The binder covers a patch on a GYD domain-containing protein from the Terrabacteria group: an exposed helix, the loop after it and the edge of a neighbouring strand. It is a helical minibinder of 94 residues, and it meets this surface with its first and third helices. All structures and changes in binding described here are computed, not measured.

Target sequence: MLRPIPSAREGGTEMPVYVTLIKWTDQGRKAAADLPARVAQVDQRIQQAGGKVLGNYLTMGRFDQVAVIEVPDDETAAKLAIVVAGRGNATTETLRAFTMEEMKKLI

Starting binder: DFTRPVDAVIEMIQRVFENAEDSGRLDADDIRESVRQTLSSEKRVARRAGNEEGEAVVDIAKDFVDEIVDDFVEQRQAAAADDDDDDDDDDDDD

Here is the predicted structure of the unmutated complex.
Amino acid sequence: MLRPIPSAREGGTEMPVYVTLIKWTDQGRKAAADLPARVAQVDQRIQQAGGKVLGNYLTMGRFDQVAVIEVPDDETAAKLAIVVAGRGNATTETLRAFTMEEMKKLI
Amino acid sequence: DFTRPVDAVIEMIQRVFENAEDSGRLDADDIRESVRQTLSSEKRVARRAGNEEGEAVVDIAKDFVDEIVDDFVEQRQAAAADDDDDDDDDDDDD
């Protein structure tokens, strides 16, 4: 049975991929019931900027969420991170990521 | 060491917000000025260090100071209302 991961590699546009490591602030924890709505708003901002959400996960451990997104360029990624984090619900650490196919070319 | 300049700028902005909360002064114009001053100082530091990525990120953040500050102030006002909602008779305007 074949189950590709089509979204991550489709289009061949080679949009940069970012992994965002998210820690909730006290304010964000108090508003946890609103988390689905906040995620939907961020997803909408990403789509409006020409990007895609490849994955979004609640995590245990050092971070509370991990999001994997594609956006057109580093400037767009920076804008989204600054605007989203400025709301005060979370702090973030952002990693520029490469797919395994891209990694093979970077050798 | 490999923290991206974006994360650093976000931390600087959030420190301004923490200071505003600690002082109890949530005037958007004052906070906006403090953020702009902090960003201008960081741009000078990045320039002297030859950090072209850092300069570019500061310029991006400067373009969105108004949106970021307004969102912060609005969210704090909304959060305070939610925290204090019990027995709120709501809309009875005598």
């Amino acid at each position: 049975m074949l189950r590709p991961i089509p979204s991550a590699r489709e289009g061949g546009t080679e949009m940069p991929v970012y992994v965002t490591l998210i820690k909730w602030t006290d304010q964000g924890r108090k508003a946890a019931a609103d988390l689905p709505a906040r995620v939907a708003q961020v997803d909408q901002r990403i789509q409006q900027a020409g990007g895609k959400v490849l994955g979004n996960y609640l995590t245990m451990g050092r971070f509370d969420q991990v999001a994997v997104i594609e956006v057109p360029d580093d400037e767009t990624a920076a804008k989204l991170a600054i605007v989203v984090a400025g709301r005060g619900n979370a702090t973030t650490e952002t990693l520029r990521a490469f797919t395994m196919e891209e990694m093979k070319k970077l050798i | 060491d490999f923290t991206r300049p974006v994360d650093a700028v976000i931390e600087m902005i959030q420190r301004v917000f923490e200071n505003a909360e600690d002082s109890g002064r949530l005037d958007a114009d004052d906070i906006r000025e403090s953020v702009r001053q902090t960003l201008s100082s960081e741009k000078r530091v990045a320039r002297r260090a030859g950090n072209e990525e850092g300069e570019a990120v500061v310029d991006i953040a400067k373009d969105f100071v108004d949106e970021i500050v307004d969102d912060f102030v609005e969210q704090r006002q909304a959060a305070a209302a939610d925290d204090d909602d019990d027995d709120d008779d709501d809309d009875d305007d005598d």

## Mutant 1: Q14N

Binder Gln14, in helix 1, hydrogen-bonds to the backbone of target Ala85 and Ala90. With Q14N, predicted affinity goes up, and the replacement is kept. Asn14 bonds to the backbone of target Gly88 and Ala90, while binder Asp7 gains a hydrogen bond to target Thr94. The shorter amide may let helix 1 settle closer.

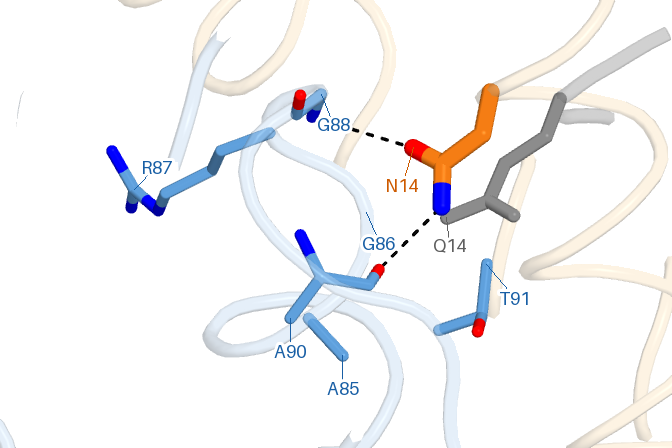
Q14N beside target Ala85, Gly88 and Ala90, with the old side chain gray, the new one orange and target residues blue. In every panel, a dashed line is a polar contact in that particular model; the text follows the consensus of the predictions, so the two can differ.

## Mutant 2: F17W, E21D, D71S

Binder Phe17 rests on target Arg87 and Gly88, binder Glu21 grazes target Gln27, and binder Asp71 forms a salt bridge with target Arg87. Binding-wise, this mutant is predicted to be severely impaired, and it is dropped. No reliable bound arrangement emerges, so contacts cannot identify the cause.

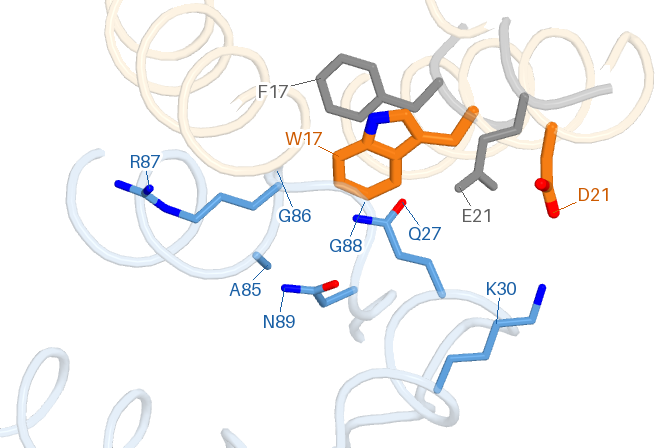
F17W and E21D, overlaid on the earlier pose, near target Gln27, Arg87 and Gly88.

## Mutant 3: F2L, F17Y, D91A

Binder Phe2 touches target Asp74, binder Phe17 lies against target Arg87 and Gly88, and binder Asp91 has no lasting contact. When you put in these replacements, predicted affinity rises, and all three are carried forward. Binder Leu2 keeps its partner and Ala91 remains unengaged, but Tyr17 adds a hydrogen bond to the backbone of target Gly86. Its hydroxyl is a plausible contributor, though not tested alone.

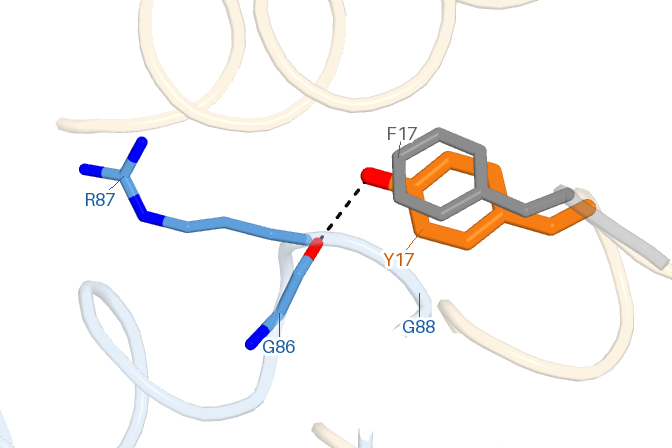
F17Y beside target Gly86, Arg87 and Gly88.

## Mutant 4: V6Y, I60Y, Q75H

Binder Val6 sits on target Ala78, and binder Ile60 on target Lys79 and Ile82. Binder Gln75 hydrogen-bonds to target Gln27, Asn89 and the Arg87 backbone. The mutant is predicted to be a far worse binder and is discarded. Its placement is uncertain, but tyrosines may be too bulky where smaller aliphatic groups meet the target helix.

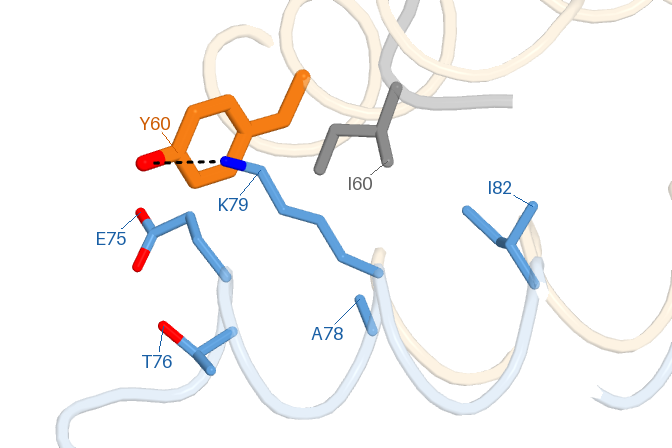
I60Y near target Glu75, Lys79 and Ile82.

## Mutant 5: Y17M, F64L, F72W

Three binder aromatics change: Tyr17, bonded to target Gly86; Phe64, against target Lys79 and Val83; and Phe72, against target Gln27 and Arg87. The prediction reads as a large loss in affinity, so none is kept. Binder Leu64 still packs and Trp72 adds hydrogen bonds, but Met17 only brushes target Gly86. Losing the tyrosine's ring and hydroxyl may outweigh the additions.

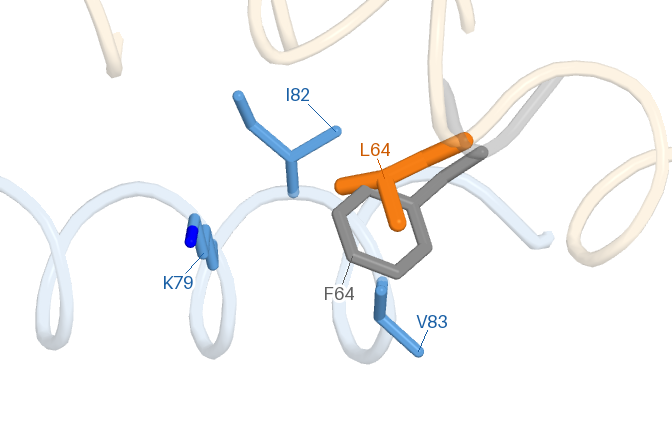
F64L beside target Lys79, Ile82 and Val83.

## Mutant 6: T3L, I68A, D71A

Binder Thr3 touches target Tyr18 and Thr94, binder Ile68 covers target Val83, Gly86 and Arg87, and binder Asp71 pairs with target Arg38 and Arg87. Predicted binding places this mutant below the best design so far, which stands. Leu3 extends to target Leu95 and Arg96, but Ala68 reaches only target Gly86, Ala71 cannot form salt bridges, and binder Asp7 loses hydrogen bonds. Any of these losses could be responsible.

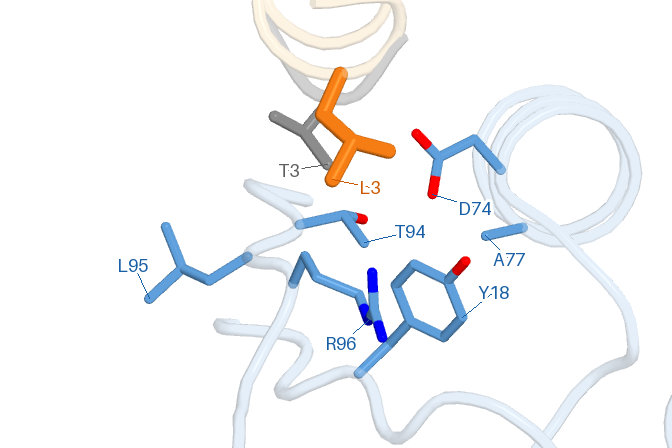
T3L beside target Tyr18, Thr94, Leu95 and Arg96.

## Mutant 7: D1F, D7E, I13V

Binder Asp1 lies near the like-charged target Asp74, binder Asp7 hydrogen-bonds to target Thr92 and Thr94, and binder Ile13 skims target Gly86. Predicted affinity goes sharply down, and the mutant is set aside. There is no dependable model of its complex. Glutamate may be too long to fit against the strand, though the other replacements could also be at fault.

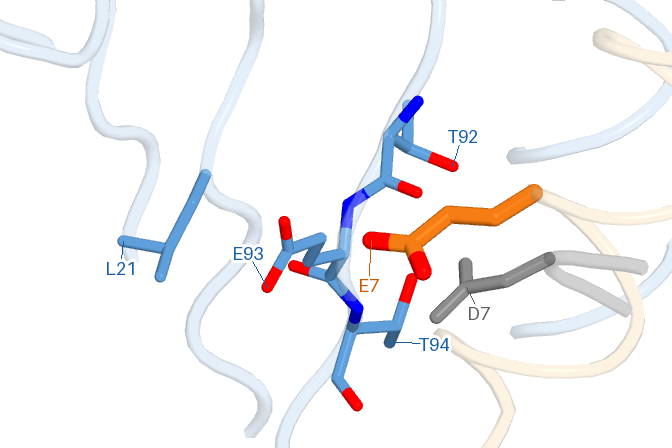
D7E, overlaid on the earlier pose, near target Thr92, Glu93 and Thr94.

## Mutant 8: I68D

Binder Ile68, in helix 3, lies across target Val83, Gly86 and Arg87. In predicted binding, I68D is badly impaired, so isoleucine stays. Asp68 bonds to the backbone of target Arg87 but leaves Val83, and binder Tyr17 loses its hold on target Gly86. Burying a carboxylate at this nonpolar spot probably costs more than a hydrogen bond repays.

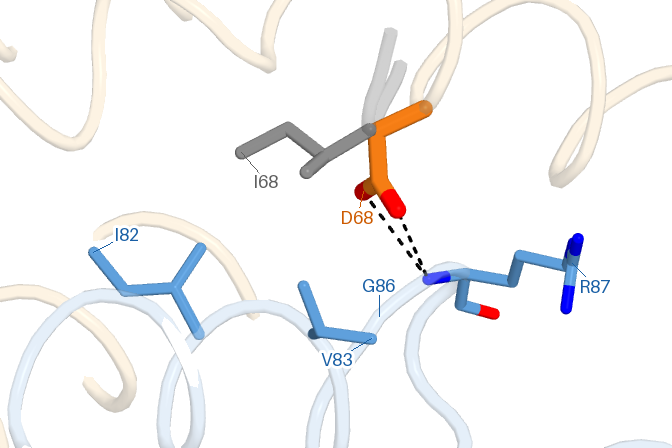
I68D beside target Val83, Gly86 and Arg87.

## Mutant 9: R76L

Binder Arg76 sits near another positive charge, target Lys30. When you put R76L into the binder, predicted affinity holds roughly steady, and the replacement is not adopted. Leu76 makes only glancing contact with target Gln27. The repulsion it removes is probably weak, as is common between flexible charges in water.

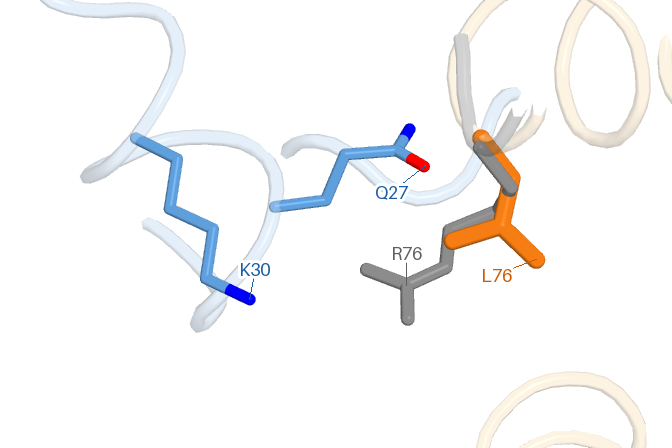
R76L near target Gln27 and Lys30.

## Mutant 10: L2M, T3R, A61V

Binder Leu2 contacts target Asp74, binder Thr3 meets target Tyr18 and Thr94, and binder Ala61 abuts target Ile82. This mutant is expected to bind much less well and is rejected. It cannot be placed with confidence. Arg3 might repel target Arg96, or Val61 might crowd target Ile82, but both ideas are conjecture.

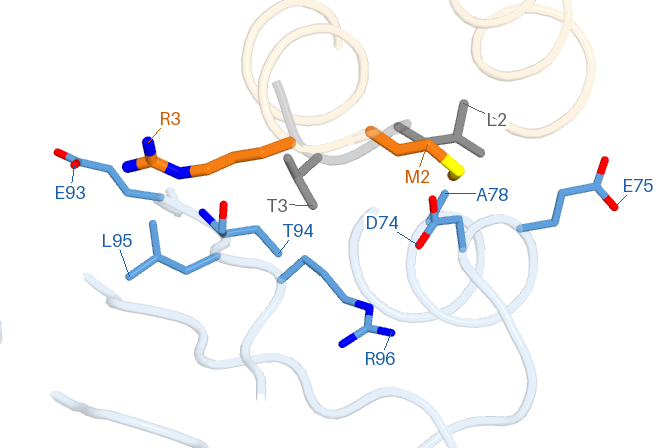
T3R and L2M, overlaid on the earlier pose, near target Asp74, Thr94 and Arg96.

## Mutant 11: A56K, A79N, D82R

Binder Ala56, Ala79 and Asp82, all in helix 3, make no consistent contact with the target. The computed result is a gain in affinity, giving a new best design so far. Lys56 forms a salt bridge with target Glu75, and Arg82 another with target Asp34. Asn79 bonds to the backbone of target Gln27 and leans on Lys30. Extending the interface with complementary polar groups probably helps, although their separate shares are unknown.

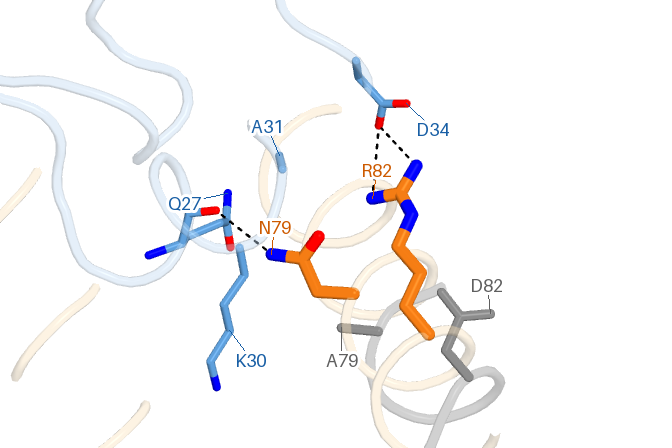
A79N and D82R near target Gln27, Lys30 and Asp34.

## Mutant 12: Y17R, E21P, R76H

Binder Tyr17 bonds to target Gly86 and spans Gly86 to Gly88, while binder Glu21 and Arg76 scarcely reach target Gln27. Modelled binding falls far below that of the best design so far, and nothing is retained. No convincing complex is found. Arg17 would bring positive charge toward target Arg87, and proline could disturb helix 1, so either may contribute.

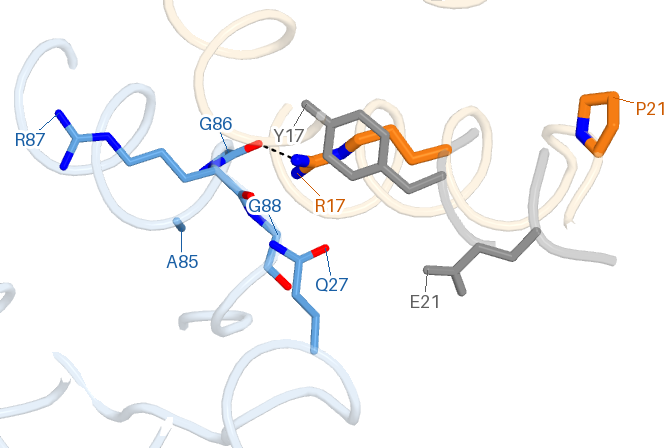
Y17R and E21P near target Gln27, Gly86 and Arg87.

## Mutant 13: N14D, V57I, D83N

Binder Asn14 bonds to the backbone of target Ala90 and touches Thr91. Binder Val57 grazes target Ile82, and binder Asp83 has no regular partner. Predicted affinity is down, and the mutant is dropped. Ile57 and Asn83 add little, while Asp14 loses the backbone bond and binder Asp7 loses bonds to target Thr92 and Thr94. Position 14 may need a hydrogen-bond donor, which glutamine and asparagine side chains offer and aspartate lacks.

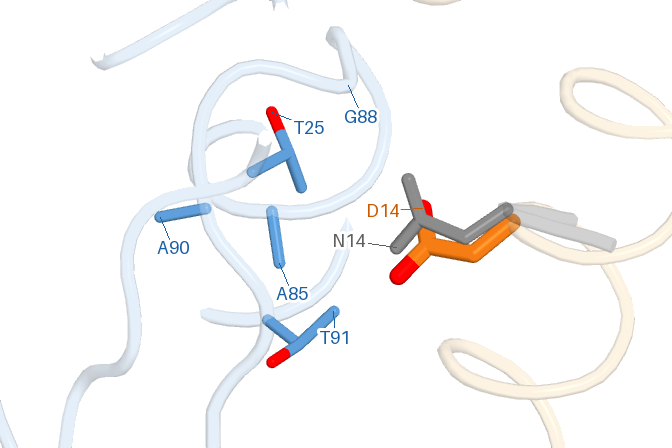
N14D beside target Gly88, Ala90 and Thr91.

## Mutant 14: T3L, V35L, D71A

Binder Thr3 rests on target Tyr18 and Thr94, binder Val35 in helix 2 has no stable target contact, and binder Asp71 pairs with target Arg87. Binding-wise, the mutant is predicted to be improved, and all three replacements stay. Leu3 adds packing against target Leu95 and Arg96, Leu35 stays out of contact, and Ala71 touches target Arg87 without the salt bridge. Wider packing may offset that loss and the hydrogen bonds that binder Asp7 again gives up.

Mutant 6 also carries T3L and D71A, which points to I68A as its liability, although V35L and the replacements from mutant 11 differ too.

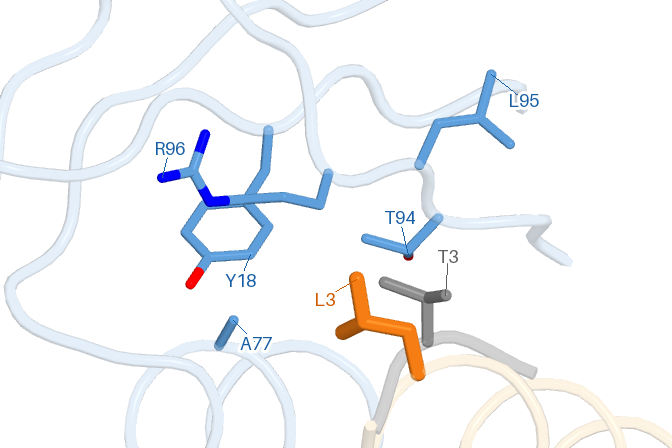
T3L against target Tyr18, Thr94, Leu95 and Arg96.

## Mutant 15: E18Q

Binder Glu18, in helix 1, has no persistent target partner. With E18Q in place, predicted affinity stays about level, and glutamate is retained. Gln18 finds no partner either, which probably explains why removing the charge matters so little.

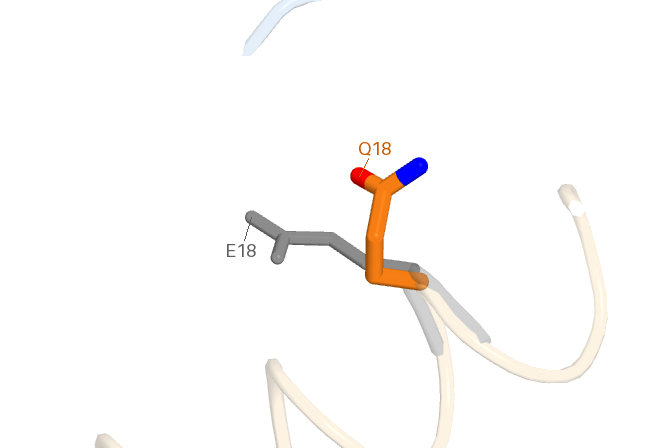
E18Q, with no target residue near enough to draw.

## Mutant 16: Y17F, Q75N, N79E

Binder Tyr17, Gln75 and Asn79 hydrogen-bond, respectively, to the target's Gly86 backbone, Asp34 and Gln27 backbone. The prediction marks this as a far weaker binder, and it is not kept. Those bonds disappear, and helix 3 loses packing on target Ile82 and Val83. Phe17 now touches target Arg87, Asn75 bonds to target Asn89, and Glu79 pairs with target Lys30, but these apparently fail to compensate.

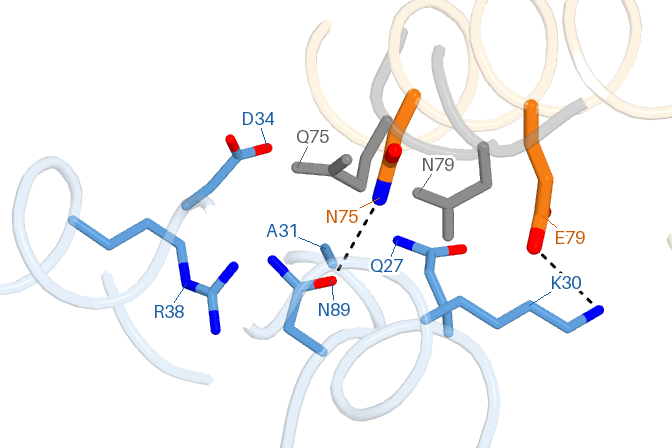
Q75N and N79E near target Gln27, Lys30, Asp34 and Asn89.

## What this target wants

The best design overall is mutant 14, predicted to bind far better than the start. It carries F2L, T3L, Q14N, F17Y, V35L, A56K, D71A, A79N, D82R and D91A.

Final binder: DLLRPVDAVIEMINRVYENAEDSGRLDADDIRESLRQTLSSEKRVARRAGNEEGEKVVDIAKDFVDEIVDAFVEQRQANAARDDDDDDDDADDD

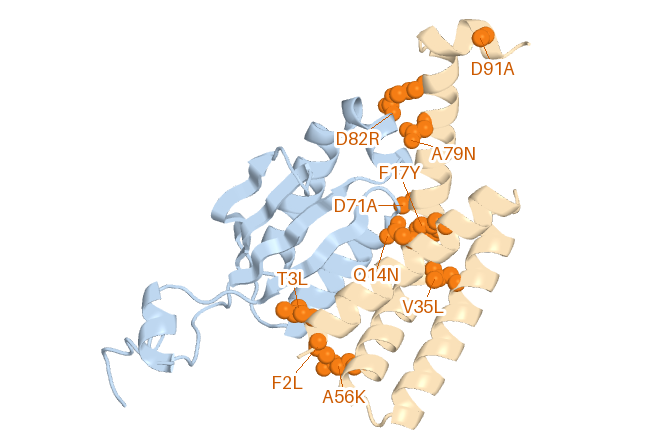
The final complex, with the target pale blue, the binder pale orange and side chains that differ from the start as orange spheres.

The predictions favor a nonpolar centre, with binder Val6, Ile10, Ile60, Ala61, Phe64 and Ile68 covering the target helix from Ala78 to Gly86. Along binder helix 1, they favor leucine at 3 against the target strand, aspartate at 7 and tyrosine at 17 for backbone hydrogen bonds, and a short neutral amide at 14. Q14N is the only gain isolated by a single replacement, although in the final model Asn14 simply rests on target Thr91.

At the rim, the favored design has positive side chains at binder positions 56 and 82, facing target Glu75 and Asp34, and amides at binder positions 75 and 79. Binder positions 18 and 76 appear tolerant, and the salt bridge from position 71 seems dispensable.

The clearest thing to avoid is a negative charge at binder position 68. Enlarging the central side chains, shrinking Ile68, making position 14 acidic and replacing Asp7 or Tyr17 also go with weaker predicted binding, though each is seen only alongside other replacements.